The target is the chloroplast large ribosomal subunit protein uL16c of Barbarea verna, and the binder is a nanobody. Both are numbered sequentially along the chains shown, rather than by an antibody convention. All structures and effects on binding described here are computed, and however reasonable they appear, none has been measured.

Target sequence: MLSPKRTRFRKQHRGRLKGISSRGNRICFGRYALQTLEPAWITSRQIEAGRRAMTRNVRRGGKIWVRIFPDKPVTVRPAETRMGSGKGSPEYWVAVVKPGKILYEMGGVPENIARKAISIAASKMPIKTQFIISE

Starting nanobody: QVQLVESGGGLVQAGGSLRLSCGASGTGFSVIVMGWYRQASGKQRELVASIFINGDAFYADSVKGRFTISRDNAKNTVYLQMNSLKPEDTAVYYCKAQVRTSRGLYDYWGQGTQVTVSS

Backbone model:
């Protein structure tokens, strides 16, 4: 497993464009989405696995939006083992999700293609999710 | 290795109350999210309530106002106070925990405890 470098998950300058919703529980870009039904921490590895699964299954003309970013660093040591003056080094990154959070969006493909691609991405998540269609 | 132990299930009359508890035992972990799920006969398992380490709680619509989830972080234990029980609440209730270890994040499930609400 390769951990992403901090610079690959840069805060907003390049990975955040106008139109990105701060709410995160509504479809904003595509017609189809994957929505969480449970709270959890989701690792950058899980997010990337879902993105790859969708990319592999989207056809020509399809577009994918990743609505979550693993911006929370997690240290490997419990707090009681940390030195009083130092912080633990982060070992991996997570996104904190609440029920209702949109993880991914997809557009530019027929529903059957989106449903298949999104179902495979759902299998990479540590929690129950659902497929939803834009109103 | 984390082990979840559930207790508090049983038979109760409609309108009654039960309190479920689930303790996480072991060393070298922090509990991030704990929650209760239930599975009625012939149905899929569904989230009932869950709570983050910081105390933020979430409830299924069917139990809001009747059930209360809480946690004791020092004991790594979660509680589900179930009031105004209905026959529709009859199910096997499972505890689930997401834990942080030195190797990453892992999910653990309890063995389940039966709750039966008679009319």
């Amino acid at each position: 497993m390769l951990s992403p470098k901090r610079t690959r998950f840069r805060k907003q300058h390049r990975g955040r464009l106008k139109g990105i919703s701060s709410r995160g529980n509504r479809i904003c870009f595509g017609r189809y989405a994957l929505q969480t039904l449970e709270p959890a921490w989701i690792t950058s590895r899980q997010i990337e696995a879902g993105r790859r699964a969708m990319t592999r299954n989207v056809r020509r003309g399809g577009k994918i939006w990743v609505r979550i970013f693993p911006d929370k660093p997690v240290t490997v040591r419990p707090a009681e083992t940390r030195m009083g003056s130092g912080k633990g080094s982060p070992e991996y990154w997570v996104a904190v999700v609440k029920p209702g959070k949109i993880l991914y969006e997809m557009g530019g493909v027929p529903e059957n293609i989106a449903r298949k691609a999104i179902s495979i991405a759902a299998s990479k998540m540590p929690i129950k999710t659902q497929f939803i269609i834009s109103e | 290795q984390v082990q979840l132990v559930e207790s508090g299930g049983g038979l109760v009359q409609a309108g009654g109350s039960l309190r479920l508890s689930c303790g996480a035992s072991g060393t070298g972990f922090s509990v991030i999210v704990m929650g209760w799920y239930r599975q009625a006969s012939g149905k899929q398992r569904e989230l009932v309530a869950s709570i983050f380490i910081n105390g933020d709680a979430f409830y299924a619509d069917s139990v809001k106002g009747r059930f209360t989830i809480s946690r004791d972080n020092a004991k790594n234990t979660v509680y589900l106070q179930m009031n105004s029980l209905k026959p529709e609440d009859t199910a096997v209730y499972y505890c689930k925990a997401q834990v942080r270890t030195s190797r990453g994040l892992y999910d653990y499930w309890g063995q389940g405890t039966q709750v039966t609400v008679s009319s």

The site on the target comprises the strand residues A40, W41, T43, V74, E91, Y92, V94, V96 and V97, with the loop residues E38, P39, V76, K98, P99, P126, I127 and K128. In the starting model, the nanobody's I32 and V33 (CDR1) meet target W41 and P39, respectively, and its framework Y37 hydrogen-bonds to target E38. From CDR2, S50, F52 and F58 gather around target P39, while CDR3 contributes K96, Q98, R100 and L105. Each mutant is made from, and compared with, the best design so far, called the template.

The CDR3 mutant K96N/G104I gives a large predicted loss. In the template, K96 forms a salt bridge with target E38, and G104 only grazes target Y92. Asparagine cannot supply that charge, and isoleucine restricts a flexible backbone, but the mutant has no reliable binding geometry and either substitution could be responsible.

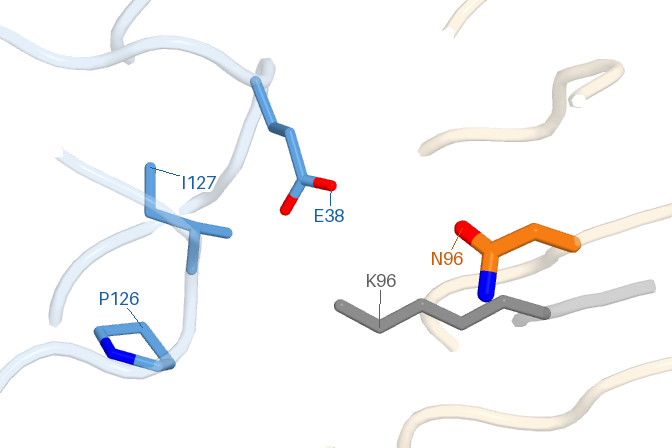
K96N beside target E38, P126 and I127, with the old side chain in gray, the new one in orange and target residues in blue, as in all close-ups. Only one of the repeated predictions is pictured each time, with dashes for its possible hydrogen bonds; the text counts only contacts that most of the models share.

L105R, also in CDR3, is predicted to bind more weakly. The leucine rests against the rings of target W41 and Y92, whereas the arginine mutant cannot be placed with confidence. A long, charged side chain is probably a poor substitute on this aromatic surface.

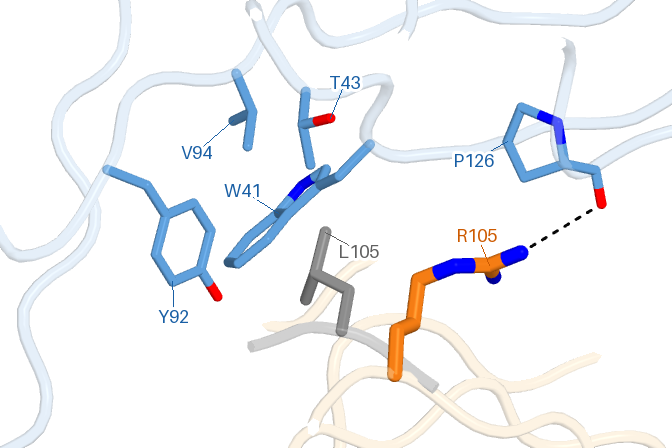
L105R with target W41, T43, Y92, V94 and P126.

The calculation favors I32V in CDR1. Valine keeps the contact with target W41 despite being one carbon smaller. The new interactions arise in CDR3, where the backbones of T101 and G104 hydrogen-bond to target Y92 and S102 meets target V76. The smaller residue may allow that loop to settle against the target, and this mutant becomes the template.

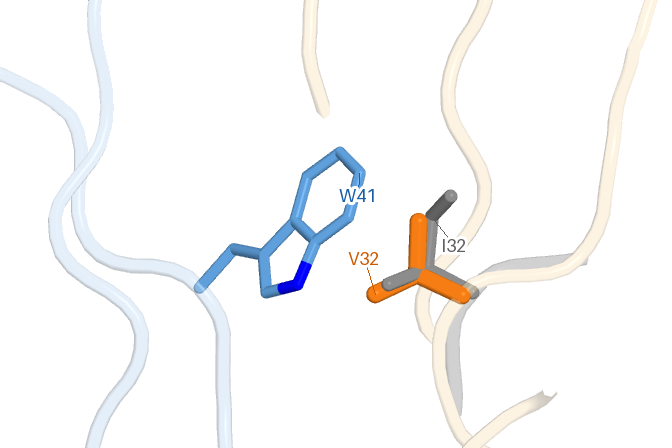
I32V next to target W41.

V33E/S102D is predicted to bind much worse. V33 in CDR1 lies at the margin of target P39 and A40, and S102 in CDR3 touches target V76. Both substitutions bring a carboxylate toward nonpolar groups, which may be costly, but no dependable model of the complex emerges to distinguish them.

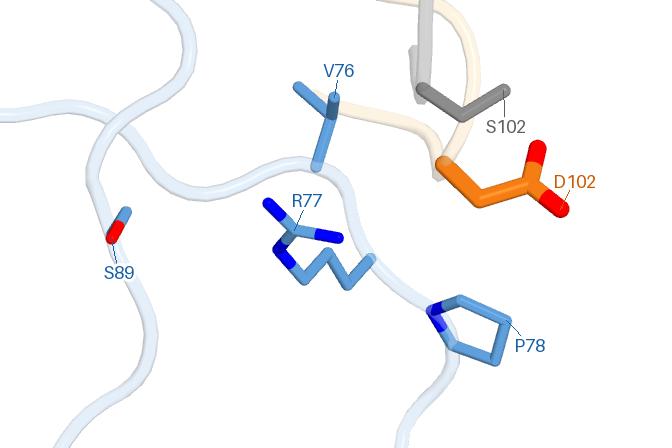
S102D among target V76, R77, P78 and S89.

A large predicted loss accompanies T101P/L105I in CDR3. Isoleucine retains the leucine's contacts with target W41, T43 and Y92, but proline loses the backbone hydrogen bond from position 101 to target Y92, and S102 leaves target V76. New interactions, including a salt bridge from binder R103 to target E91, do not compensate. Proline lacks an amide hydrogen and constrains the loop, making it the likelier cause, although the pair does not establish this.

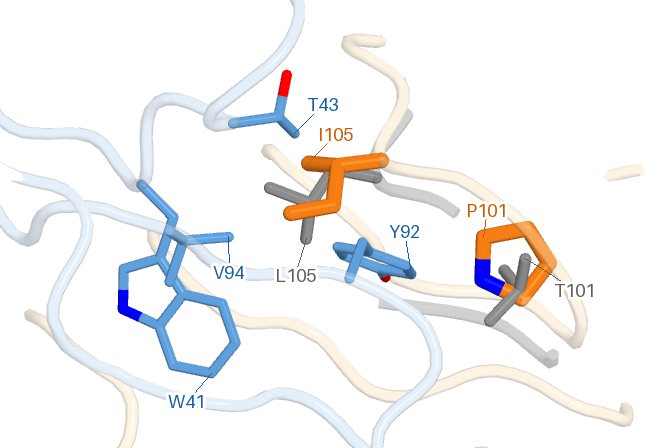
T101P/L105I with target W41, T43, Y92 and V94.

F52Y in CDR2 is disfavored by the calculation. The phenylalanine lies against target P39, A40 and V96. Tyrosine gives up A40, reaches target K98 and hydrogen-bonds to the backbone of target V97. Meanwhile, binder F58 loses target P39 and K98, and binder T101 loses its bond to target Y92. Accommodating the hydroxyl appears to cost more in neighboring contacts than the added bond returns.

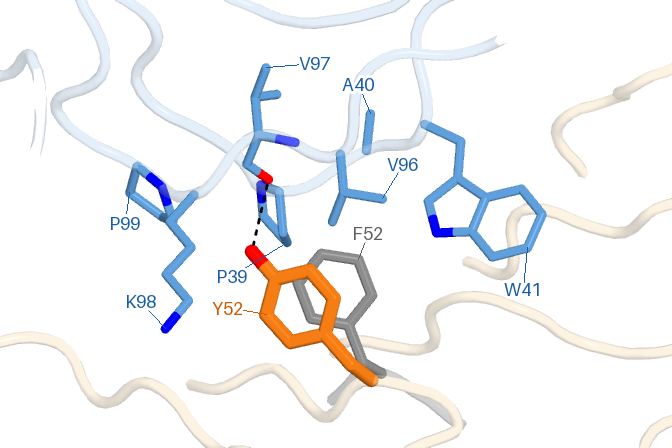
F52Y near target P39, A40, W41, V96, V97, K98 and P99.

F58K/S102V is predicted to destabilize the complex severely, and its binding mode is uncertain. The CDR2 residue F58 ordinarily covers target P39, K98 and P99, so lysine removes an aromatic face and sets a positive charge near another. The valine, which replaces the serine touching target V76, may also contribute.

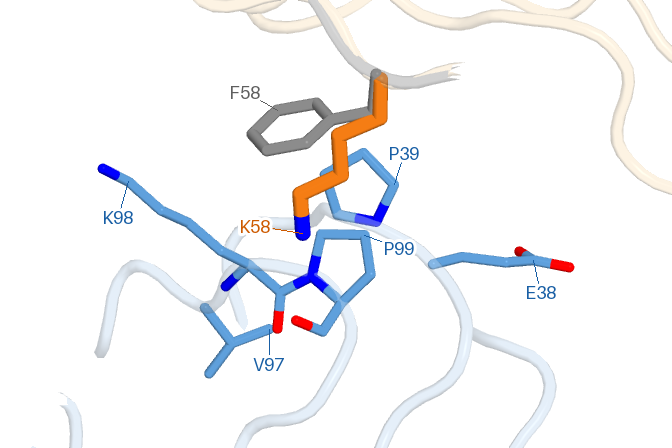
F58K, overlaid on the template's pose, with target E38, P39, V97, K98 and P99.

D56E/L105V is predicted to bind more tightly. In CDR2, D56 scarcely reaches target K98, whereas the longer glutamate forms a salt bridge with it. In CDR3, valine preserves the contacts with target W41, T43 and Y92. Elsewhere, binder V33 meets target A40, and binder K96 exchanges its salt bridge with target E38 for a hydrogen bond to the backbone of target P126. The new ion pair is a plausible source of the gain, but the substitutions are not separated, and both pass into the template.

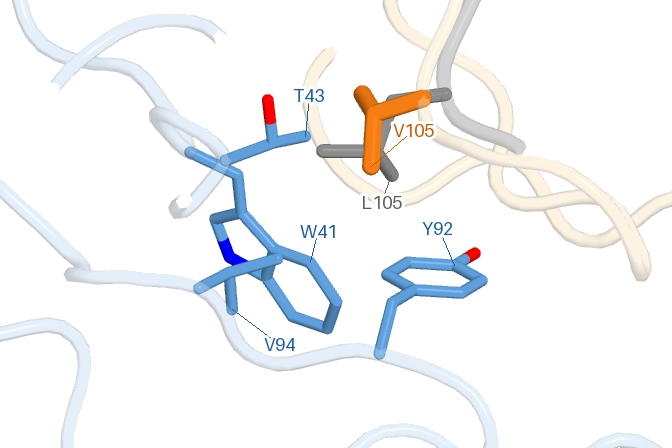
L105V against target W41, T43, Y92 and V94.

For F58Q, the predicted loss is large. Of the phenylalanine's partners, target P39, K98 and P99, glutamine retains only P99. The framework residue L47 shifts from target E38 toward the prolines, and binder K96 loses its bond to target P126. Aromatic rings stack well on proline, and a flexible amide apparently cannot provide the same support.

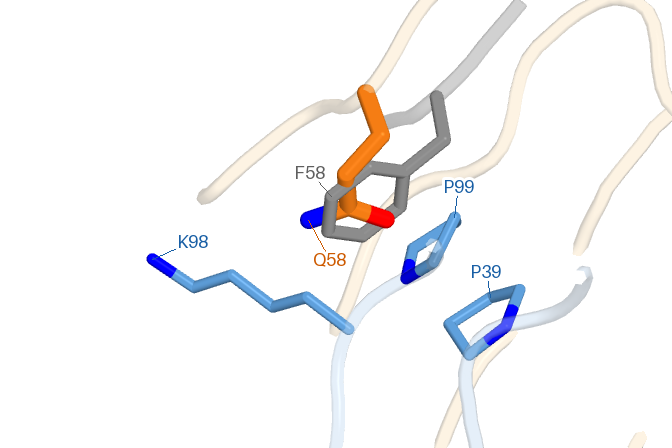
F58Q beside target P39, K98 and P99.

The calculation strongly disfavors V33E/F58N and finds no convincing arrangement for the complex. Glutamate replaces a valine that now contacts target A40, while asparagine replaces the ring over target P39, K98 and P99. Each makes a nonpolar contact polar, so their individual costs are unresolved.

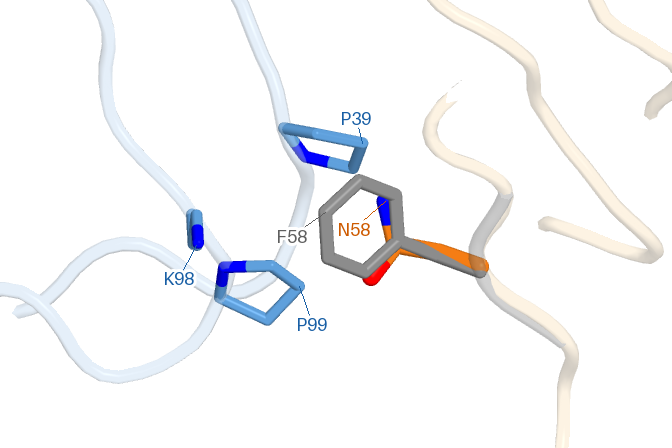
F58N, superimposed on the template's pose, with target P39, K98 and P99.

V32F/K96N is predicted to bind far more weakly, without a trustworthy docking geometry. Phenylalanine may crowd target W41, where valine is preferred even to isoleucine. Asparagine may be too short to reproduce the lysine's hydrogen bond to the backbone of target P126. Neither explanation is tested separately.

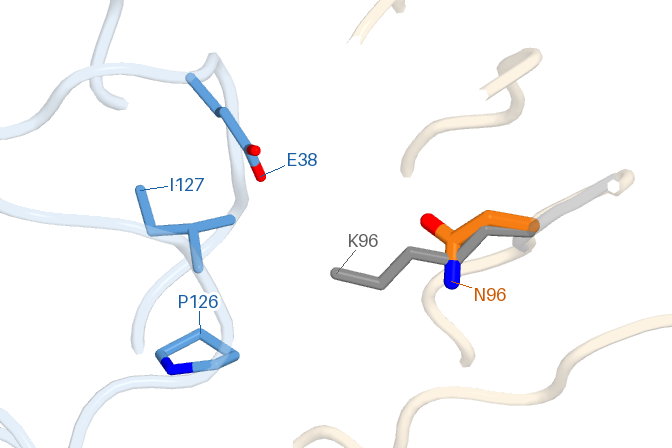
K96N, placed on the template's pose, near target E38, P126 and I127.

F58N alone produces a large predicted loss. The contacts of F58 with target P39, K98 and P99 give way to an uncertain binding mode, showing that this substitution suffices without V33E. Together with the glutamine result, this suggests that the position needs a broad nonpolar face.

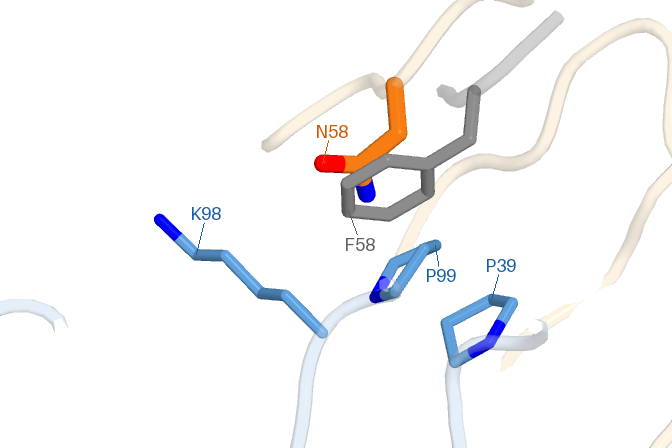
F58N with target P39, K98 and P99.

Q98L in CDR3 is predicted to destabilize the complex greatly. The glutamine lies along target A40 and W41 and hydrogen-bonds to the backbone of W41. Leucine offers nonpolar surface but no side-chain hydrogen bond, and the mutant is not reliably positioned. The amide probably helps to fix the loop on this strand.

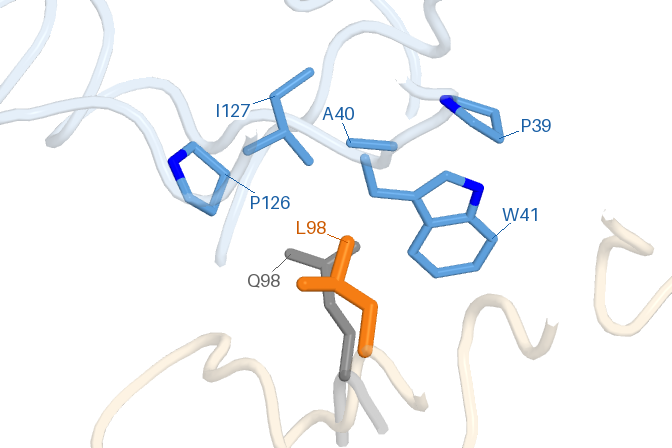
Q98L among target P39, A40, W41, P126 and I127.

With V33I/K96V, the nanobody is predicted to bind much worse, and the model leaves its placement in doubt. Isoleucine modestly enlarges the residue touching target A40, whereas valine removes the amine available to the backbone of target P126. The latter is the more drastic change, but K96 has been replaced only alongside other substitutions, so its importance remains an inference.

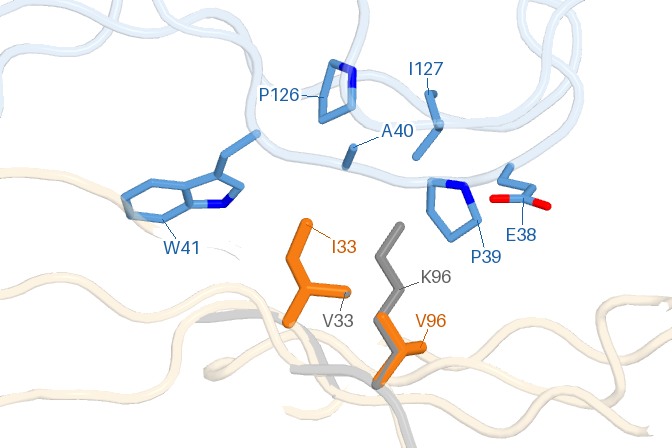
V33I/K96V, overlaid on the template's pose, with target E38, P39, A40, W41, P126 and I127.

G104W is strongly disfavored by the calculation. The backbone hydrogen bond to target Y92 survives, and the tryptophan adds contacts with target T43 and R45, so the contacts do not explain the loss. The loop may require a conformation that glycine adopts most easily, which would also fit the G104I-containing mutant.

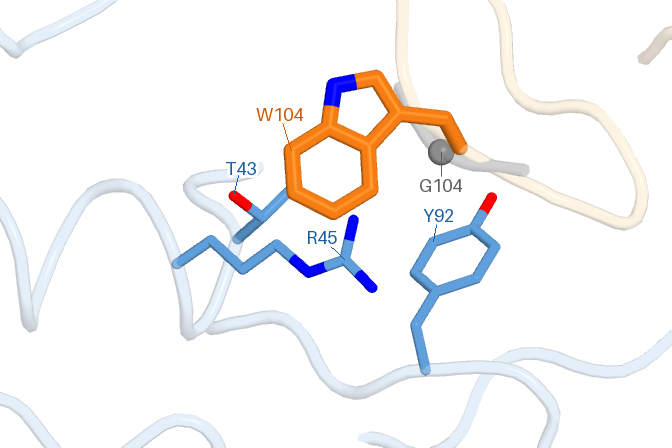
G104W beside target T43, R45 and Y92.

V105I leaves predicted binding essentially unchanged, and the template keeps valine. Isoleucine remains against target T43 and Y92 but loses W41. The position thus seems to tolerate different branched aliphatic residues, which adds to the suspicion that proline caused the loss in T101P/L105I, although the templates differ.

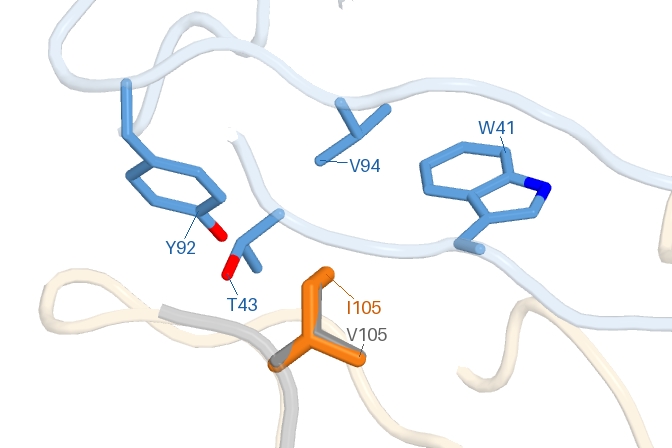
V105I with target W41, T43, Y92 and V94.

V33L/S102R yields a predicted gain and is adopted as the template. Arginine trades the serine's contact with target V76 for a salt bridge with target E91. Leucine only brushes target P39 and A40, where valine rested on A40; binder F52 gains target W41, and binder S50 loses target P39. Charge complementarity is an attractive explanation, consistent with the loss seen when position 102 carried aspartate, but repacking around L33 could matter as well.

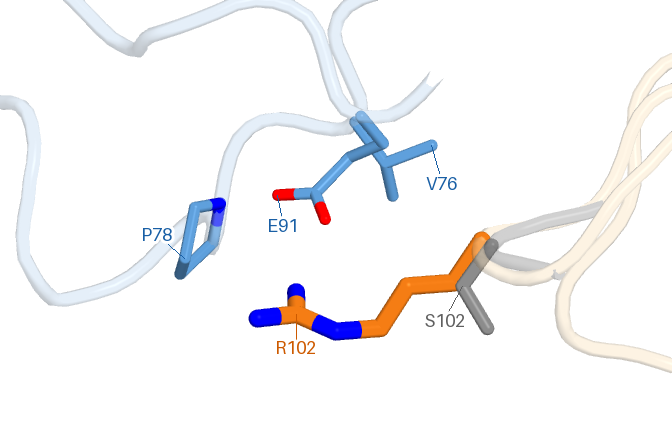
S102R near target V76, P78 and E91.

G28K/Q98E is predicted to bind far worse, and no well-defined complex is obtained. G28 in CDR1 has no persistent contact with the target, whereas Q98 touches target A40 and W41 and bonds to the backbone of W41. Glutamate keeps the shape of glutamine but adds a charge and cannot donate a side-chain hydrogen bond. This would agree with the Q98L result, though an effect of G28K is not excluded.

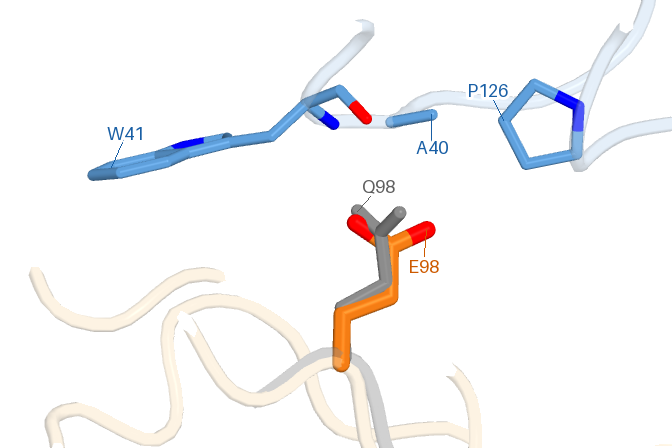
Q98E, superimposed on the template's pose, with target A40, W41 and P126.

The best design overall therefore carries I32V, V33L, D56E, S102R and L105V. It is predicted to bind much more tightly than the starting nanobody, and its interface is modelled with confidence.

Final nanobody: QVQLVESGGGLVQAGGSLRLSCGASGTGFSVVLMGWYRQASGKQRELVASIFINGEAFYADSVKGRFTISRDNAKNTVYLQMNSLKPEDTAVYYCKAQVRTRRGVYDYWGQGTQVTVSS

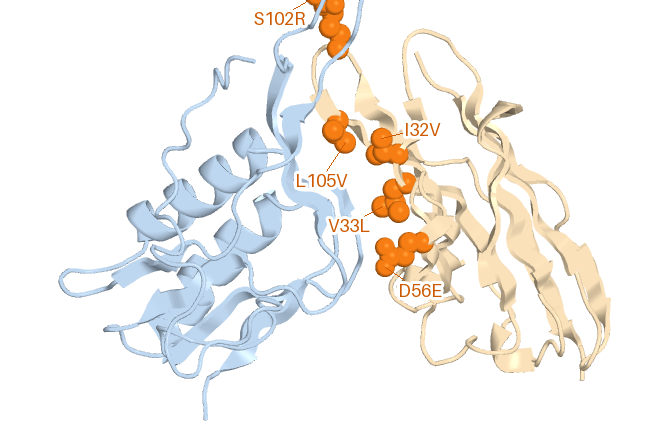
The whole final complex, with the target in pale blue, the binder in pale orange and the side chains that differ from the start as orange spheres.

The predictions favor a binder that covers two neighboring, largely nonpolar patches of uL16c. Around target P39, V96 and P99, they favor phenylalanine at binder positions 52 and 58. Around target W41, T43 and Y92, they favor compact aliphatic residues, with valine at 32 and valine or isoleucine at 105. Hydrogen bonds appear to hold these contacts in register: binder Q98 to the backbone of target W41, the backbones of binder T101 and G104 to target Y92, binder Y37 to target E38 and, with less direct support for its importance, binder K96 to the backbone of target P126. At the edges, long charged side chains pair with the target, binder E56 with K98 and binder R102 with E91, although each arrived with a second substitution.

The calculations argue against small polar or amide residues at 58, a hydroxyl on the ring at 52, loss of the amide at 98, bulk at 104 and arginine at 105. On the weaker evidence of double mutants, they also discourage replacing K96, placing proline at 101, enlarging 32 to an aromatic residue and introducing acids at 33 or 102. Additional contacts are not in themselves a predicted advantage, particularly when they displace existing ones.